# Fitting a nanobody to an acidic patch on ribosomal protein bS6

The surface this nanobody covers on small ribosomal subunit protein bS6 is a short, mostly helical stretch where acidic side chains surround a leucine and an isoleucine, plus a glutamate from a separate loop.

Target sequence: MCVKPYELVVLLHPDLEIDVDTPIAAVEKLIKGVGGTISKRDNWGKKRLAYPVRKQQFGIYIYFEVELDPQQIRPLEAALRITEEVMRFLIVNRVVEHRKPLDTPKQKEVTAAAEPAAEEGK

Starting nanobody: EVQLVESGGGLVQTGDSLRLSCAASGSIDGASVWAWFRQAPGKQRELVARVYSDGTIHYADFAKVRFTISRDTAKQTVYLQMSSLRPEDTAVYYCAVRMRRRAYWGQGTQVTVSS

Modelled complex:
Amino acid sequence: MCVKPYELVVLLHPDLEIDVDTPIAAVEKLIKGVGGTISKRDNWGKKRLAYPVRKQQFGIYIYFEVELDPQQIRPLEAALRITEEVMRFLIVNRVVEHRKPLDTPKQKEVTAAAEPAAEEGK
Amino acid sequence: EVQLVESGGGLVQTGDSLRLSCAASGSIDGASVWAWFRQAPGKQRELVARVYSDGTIHYADFAKVRFTISRDTAKQTVYLQMSSLRPEDTAVYYCAVRMRRRAYWGQGTQVTVSS
């Protein structure tokens, strides 16, 4: 088993602010379901979006540091894509840094993340 | 359409108790969760407590000992009993309800705790 470190950022619908723990647990279950382990989880809170996503001006960012087999990335992305609580997600390789693991969700080398397909995909 | 109206806020002294109420107009029979949030000046809004439709309750760490959430389903009303109030509890308190994928928020009630 070859595991590599990744960062996962999920964008949740802002109405889930009332009970963010339920969708976070759902995402954690998906990560564990592909054999991943979670070394860090951080709720970055509700943020204004640069562009509307599913007609929302805001979203709730949840940051994860995970370890999983690179071959499980596509299955994890597929599972996240059909998860209705998740408006968007981004998975990137976690670069070993001498400082903080992540400055912002968008500053790392962005592997082309699949667009969330649930609401947009028809 | 659901509207939420908070009441029971006011100016109190350290150590006092207050009971906040949140009444819904319109049916909320499909609500999955009721919650109280608060927002202090210059800070982000934070969870105080929530109660799920199955009766499960979750409190923020600062609220576990001093605050109690409850609801009266027949009156479509949720309450927040606050005791041993401190100046740090000064905030606007908001009631919220999640219905399916839609959330409703009240306009807030001010709670001010003087030292």
């Amino acid at each position: 088993m070859c595991v590599k470190p990744y960062e996962l950022v999920v964008l949740l619908h802002p109405d889930l602010e009332i009970d963010v723990d339920t969708p976070i647990a759902a995402v954690e279950k998906l990560i564990k379901g592909v054999g991943g382990t979670i070394s860090k989880r951080d709720n970055w809170g509700k943020k204004r979006l640069a562009y509307p996503v599913r007609k929302q001006q805001f979203g709730i960012y949840i940051y994860f540091e995970v370890e999983l087999d690179p071959q499980q990335i596509r299955p994890l992305e597929a599972a996240l894509r059909i998860t209705e609580e998740v408006m968007r997600f981004l998975i990137v390789n976690r670069v070993v840094e001498h400082r903080k693991p992540l400055d912002t969700p968008k500053q790392k080398e962005v592997t082309a993340a699949a667009e969330p397909a649930a609401e947009e995909g028809k | 359409e659901v509207q939420l109206v908070e009441s029971g806020g006011g100016l109190v002294q350290t150590g006092d108790s207050l009971r906040l109420s949140c009444a819904a107009s319109g049916s909320i029979d499909g609500a999955s969760v009721w919650a109280w949030f608060r927002q202090a000046p210059g800070k982000q809004r934070e969870l105080v407590a929530r109660v799920y439709s199955d009766g499960t309750i979750h409190y923020a760490d600062f609220a576990k000992v001093r605050f109690t959430i409850s609801r009266d389903t027949a009156k479509q009303t949720v309450y927040l009993q606050m005791s041993s109030l401190r100046p740090e509890d000064t905030a606007v308190y908001y009631c919220a309800v999640r219905m399916r994928r839609r959330a409703y928020w009240g306009q807030g009630t001010q709670v001010t705790v003087s030292s």

Numbering runs sequentially along each chain, without an antibody scheme. The target's stretch comprises D15, L16, E17, I18, D19, V20, D21 and T22, and its loop glutamate is E84. Plausible as they may be, all structures and binding effects here are computed, not measured. Each mutant is built on and compared with the incumbent, the best nanobody so far.

## Y52K

Y52K, in CDR2, is a poorer predicted binder than the starting design. The tyrosine rests against target D19 and hydrogen-bonds to it. Lysine looks like a natural partner for aspartate, but this mutant has no reliable modelled placement, so losing the ring's contact is only a possible explanation.

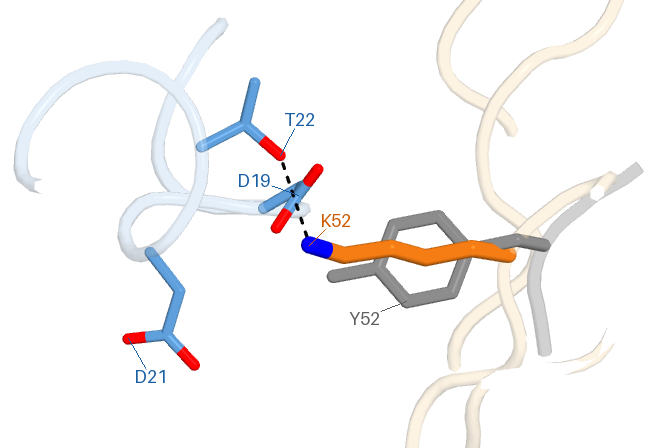
Y52K near target D19, D21 and T22, with the old side chain gray, the new one orange and target residues blue. Throughout, dashed lines are the polar contacts of just the one model drawn; only those that persist from model to model count as bonds in the text.

## R50N

Predicted affinity decreases sharply with R50N, also in CDR2. The arginine forms salt bridges with target D19 and D21, which a short, neutral asparagine cannot do. The mutant's position is uncertain, but the starting design may depend on that positive charge.

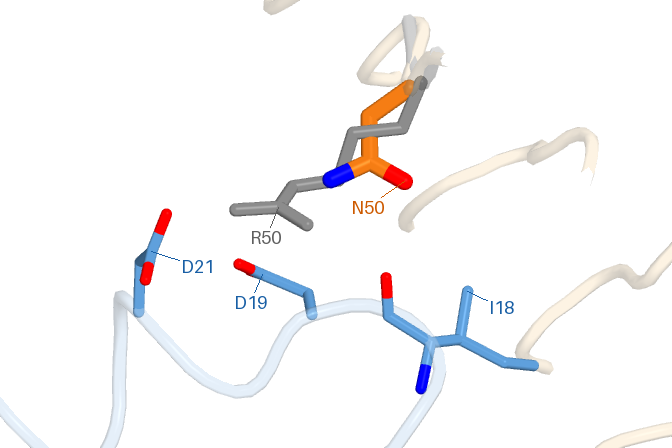
R50N laid onto the incumbent's pose, with target I18, D19 and D21.

## Y52H

Y52H is predicted to bind worse. Histidine keeps a ring and can hydrogen-bond, but it is shorter than tyrosine and may not meet target D19 in the same way. There is no dependable structure to check this against.

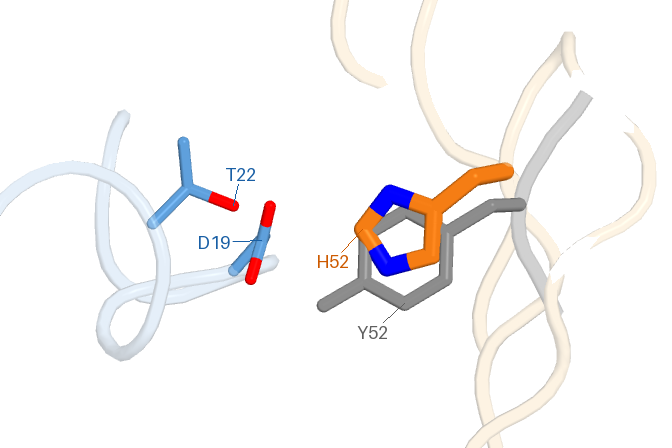
Y52H beside target D19 and T22.

## R50V

R50V is predicted to destabilize the complex greatly. Valine offers neither the charge nor the reach that arginine brings to target D19 and D21. No clear binding mode emerges, plausibly because those acids are left without a positive partner.

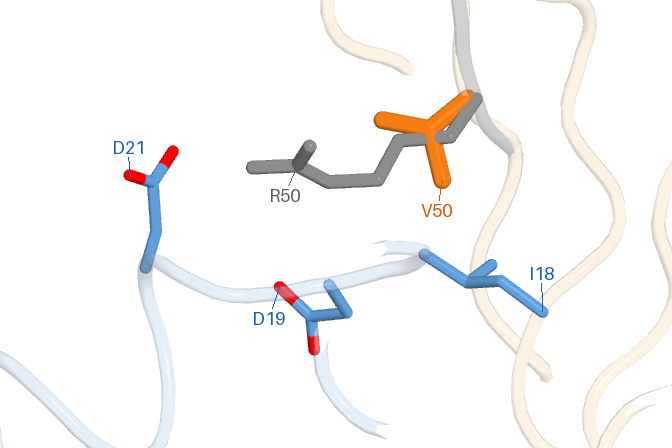
R50V overlaid on the incumbent's pose, near target I18, D19 and D21.

## R50H

R50H makes a far poorer predicted binder. Histidine is mostly uncharged at neutral pH, so it probably cannot take over the salt bridges to target D19 and D21. Its own contacts remain unresolved.

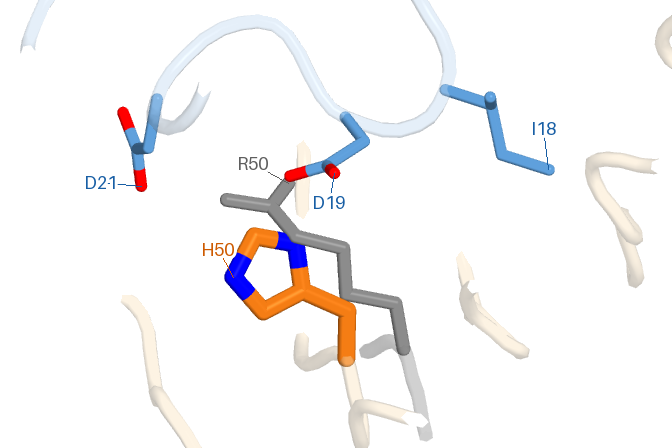
R50H with target I18, D19 and D21.

## A35G + R50M + R101H

With A35G + R50M + R101H, one change in each CDR, predicted affinity decreases steeply. In the incumbent, A35 grazes target I18, R50 pairs with target D19 and D21, and R101 pairs with target E84. The mutant cannot be placed reliably. Removing both arginines is a reasonable suspect, though the changes cannot be separated.

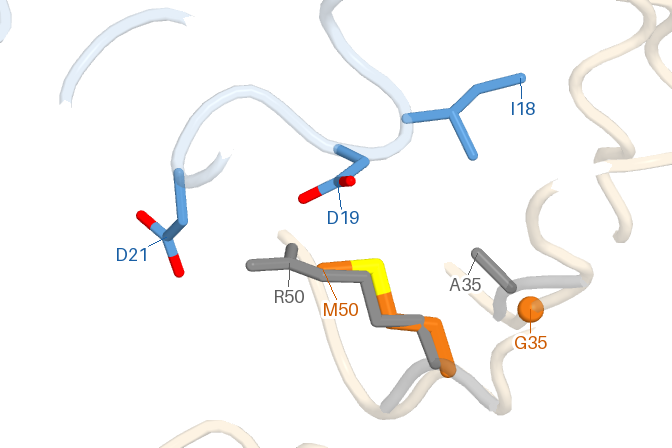
R50M and A35G laid onto the incumbent's pose, with target I18, D19 and D21.

## Y52K + H58K + R98Y

Y52K + H58K + R98Y is predicted to bind better and becomes the incumbent. In CDR2, K52 replaces tyrosine's hydrogen bond to target D19 with a salt bridge and also hydrogen-bonds to target T22. K58 forms a salt bridge with target D21, which histidine only brushed. In CDR3, Y98 keeps arginine's contacts with target L16 and I18 and extends to D15.

Lysines facing acids and a ring over hydrophobic residues both make chemical sense, but no single change can take the credit. Since Y52K alone is unfavorable, the accompanying changes evidently matter.

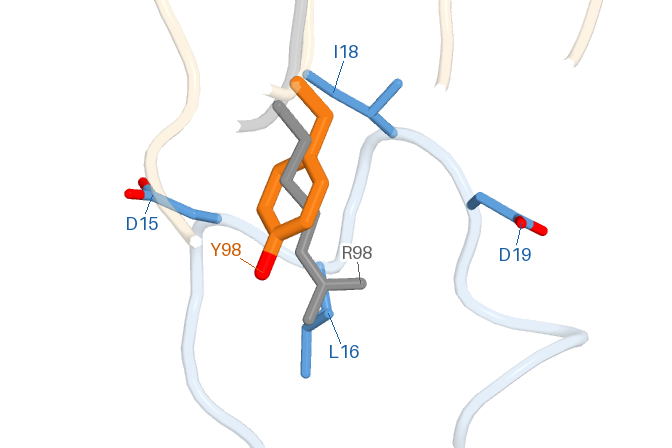
R98Y against target D15, L16, I18 and D19.

## K58F + A96T + Y98V

K58F + A96T + Y98V is a much poorer predicted binder than the new incumbent. Phenylalanine cannot keep the salt bridge to target D21, threonine adds bulk where CDR3 meets target I18, and valine has less surface than tyrosine to lay over target D15, L16 and I18. Any of these could matter, and the mutant's geometry is too uncertain to decide.

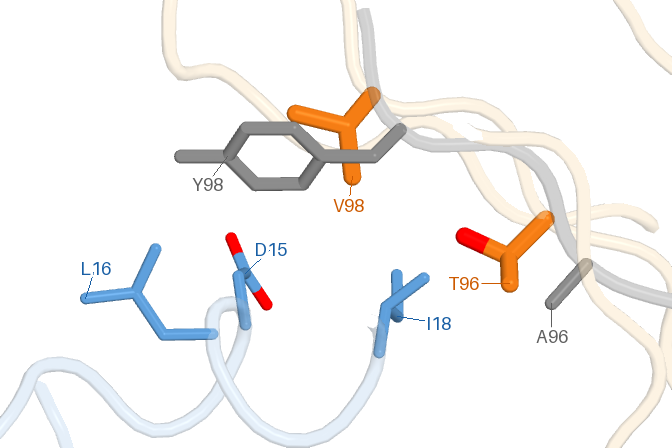
Y98V and A96T near target D15, L16 and I18.

## R101I

R101I, in CDR3, is predicted to destabilize the complex severely. The arginine lies against target E84 and forms a salt bridge with it. The mutant has no settled placement, but isoleucine cannot pair with an acid, which suggests that this outlying bridge is important.

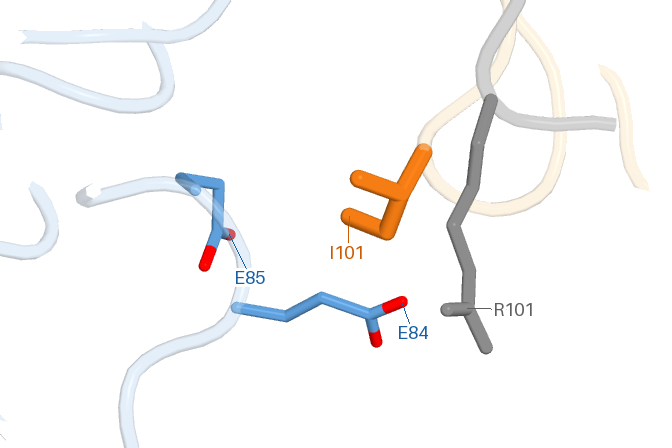
R101I near target E84 and E85.

## Y98S + R101M + A103D

The CDR3 mutant Y98S + R101M + A103D is predicted to bind far worse. It gives up the ring covering target L16 and I18 and the charge facing target E84. It also puts an acid where A103 touches target D15 and I18, inviting repulsion from D15. With no trustworthy structure, the blame cannot be divided.

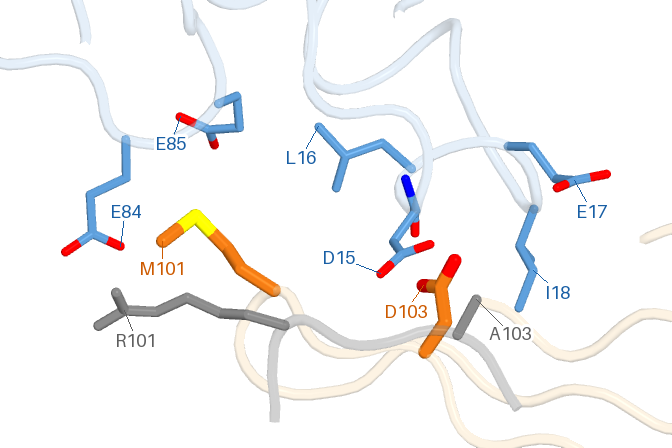
A103D and R101M with target D15 through I18, E84 and E85.

## V33W

V33W, in CDR1, brings a large decrease in predicted affinity. Valine sits against target I18 and D19. Tryptophan probably needs more room than this spot offers, although the mutant's contacts cannot be established.

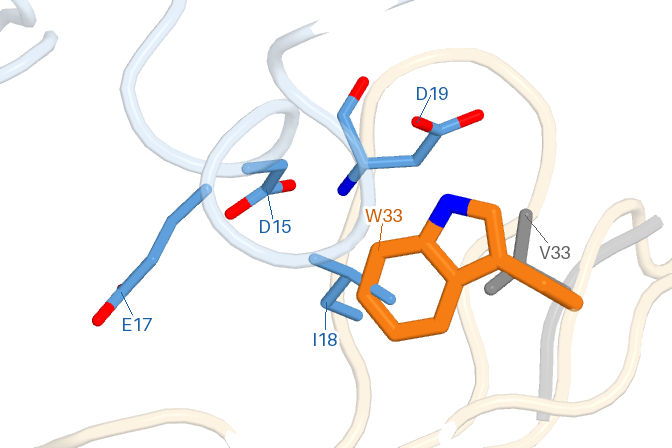
V33W superimposed on the incumbent's pose, with target D15, E17, I18 and D19.

## A103Y

A103Y is a far poorer predicted binder. The CDR3 alanine touches target D15 and I18 while its backbone hydrogen-bonds to D15. Such a close approach may leave no space for a ring, but the mutant yields no convincing arrangement to confirm it.

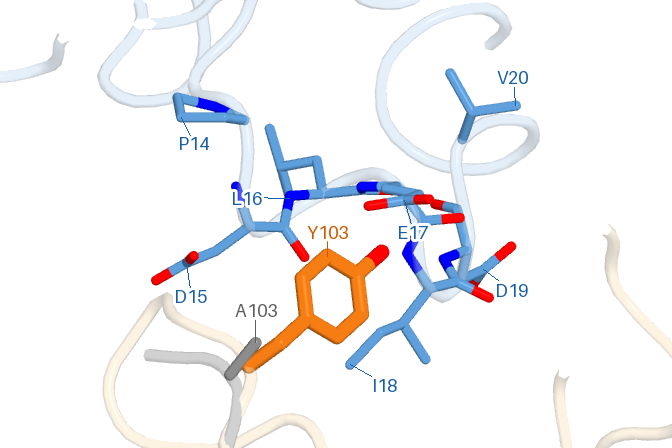
A103Y laid onto the incumbent's pose, beside target P14 through V20.

## A96G

A96G is predicted to stabilize the complex and is carried forward. Alanine's methyl group presses on target I18, whereas glycine hardly reaches it. Meanwhile, target I18 gains contact with the binder's A35 and loses it with the binder's A103. Removing the methyl may let the isoleucine settle more comfortably toward CDR1.

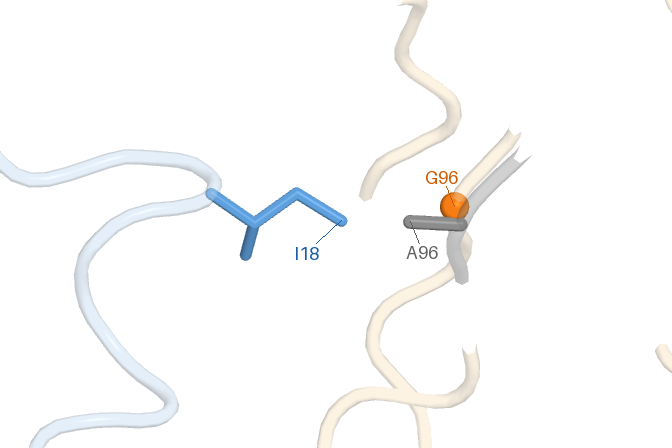
A96G next to target I18.

## R50N with Y52K + H58K + A96G + R98Y in place

On this incumbent, R50N increases predicted affinity, and the change is kept. Arginine's salt bridges to target D19 and D21 give way to a hydrogen bond from asparagine to the backbone of target I18, and the binder's K58 now also lies against target D21.

The same change is strongly unfavorable in the starting design. A likely difference is that K52 and K58 now pair with those acids, freeing position 50 for a short polar group that meets the backbone.

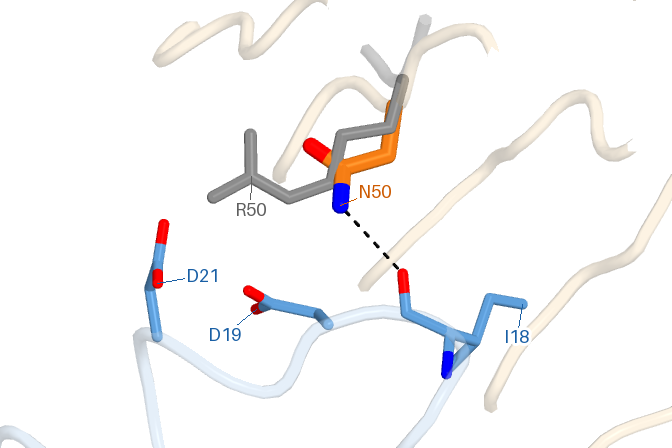
R50N with target I18, D19 and D21.

## M99L

M99L leaves predicted affinity essentially unchanged, so the incumbent keeps methionine. Neither side chain makes lasting contact with the target from this CDR3 position, which fits the neutral result.

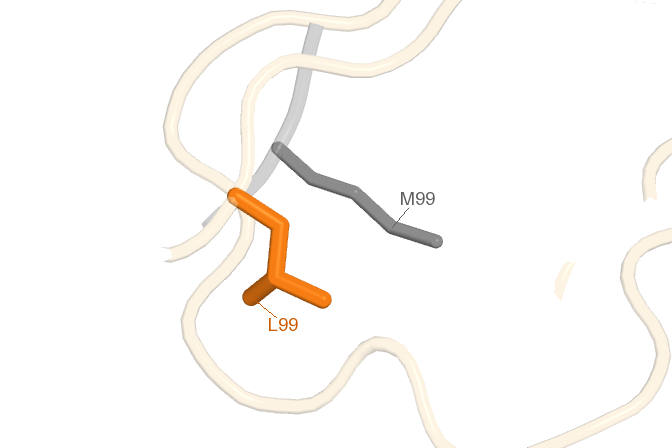
M99L, with no target residue close enough to draw.

## V33I

V33I is predicted to bind worse. Isoleucine touches target I18 and D19 just as valine does, so the contacts do not explain the loss. Taken with V33W, it suggests that extra bulk is unwelcome here.

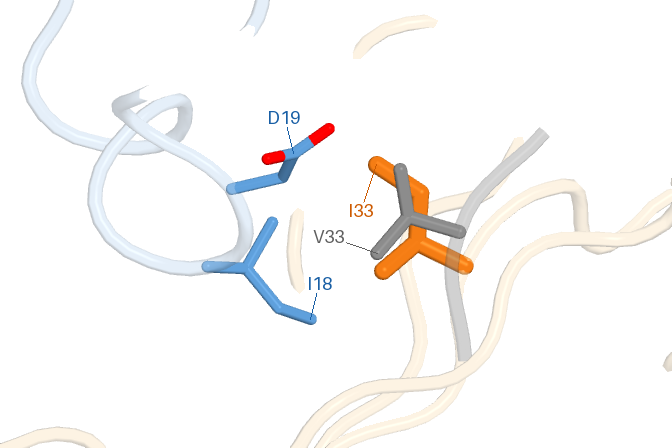
V33I against target I18 and D19.

## Y98S

Predicted affinity decreases greatly with Y98S alone. Serine still touches target I18 but loses D15 and L16, and the binder's A35 parts from target I18. A new salt bridge from R101 to target E85 and a contact from framework W105 to target E17 do not compensate. The ring's broad coverage appears to be what counts.

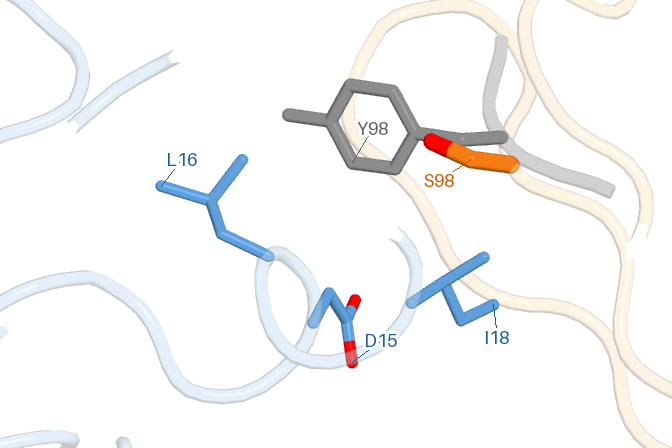
Y98S near target D15, L16 and I18.

## G96Y

G96Y is predicted to destabilize the complex badly. Glycine only skims target I18, and tyrosine would presumably fill the space that the isoleucine needs. The mutant's placement is unresolved, but crowding fits the preference for glycine over alanine.

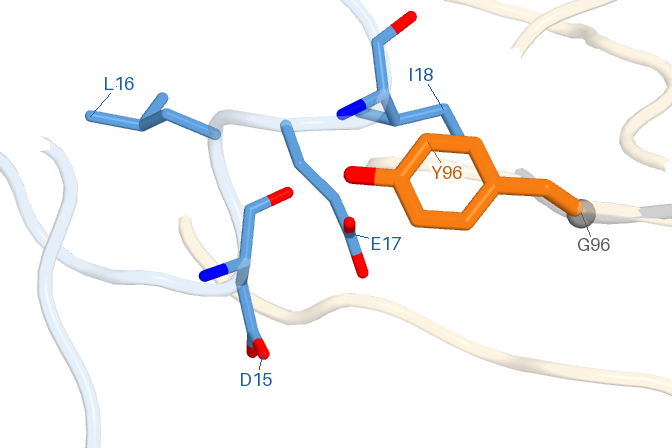
G96Y overlaid on the incumbent's pose, with target D15 through I18.

## The final design: R50N + Y52K + H58K + A96G + R98Y

The last incumbent is the best overall and a far better predicted binder than the start, although confidence in its modelled interface is only moderate.

Final sequence: EVQLVESGGGLVQTGDSLRLSCAASGSIDGASVWAWFRQAPGKQRELVANVKSDGTIKYADFAKVRFTISRDTAKQTVYLQMSSLRPEDTAVYYCGVYMRRRAYWGQGTQVTVSS

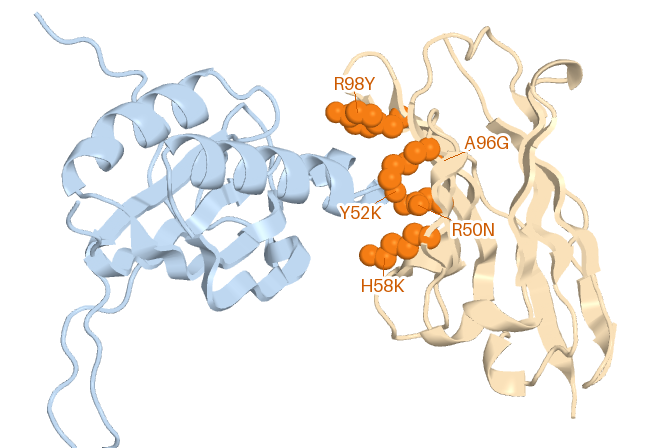
The whole final complex, with the target pale blue, the binder pale orange and side chains that differ from the start as orange spheres.

## What this target wants from a binder

The predictions favor a snug hydrophobic seat for target I18, lined by the binder's V33, A35 and Y98 and by framework F37 and W105. Position 96 does best as glycine, and position 98 as a broad aromatic that also covers target D15 and L16. Small A103 suits the backbone hydrogen bond to target D15.

Around that seat, they favor positive partners for the target's acids: K52 for D19, K58 for D21 and R101 for E84. Framework R45 likewise pairs with target E17, though no mutant tests it. With both lysines present, position 50 does better as an asparagine that reaches the target backbone.

The changes to avoid are extra bulk at binder positions 33, 96 and 103, a small side chain at 98, and removal of an acid's only positive partner. Because the preference at position 50 reverses with the background, a rejected change can deserve another try once its neighbors differ.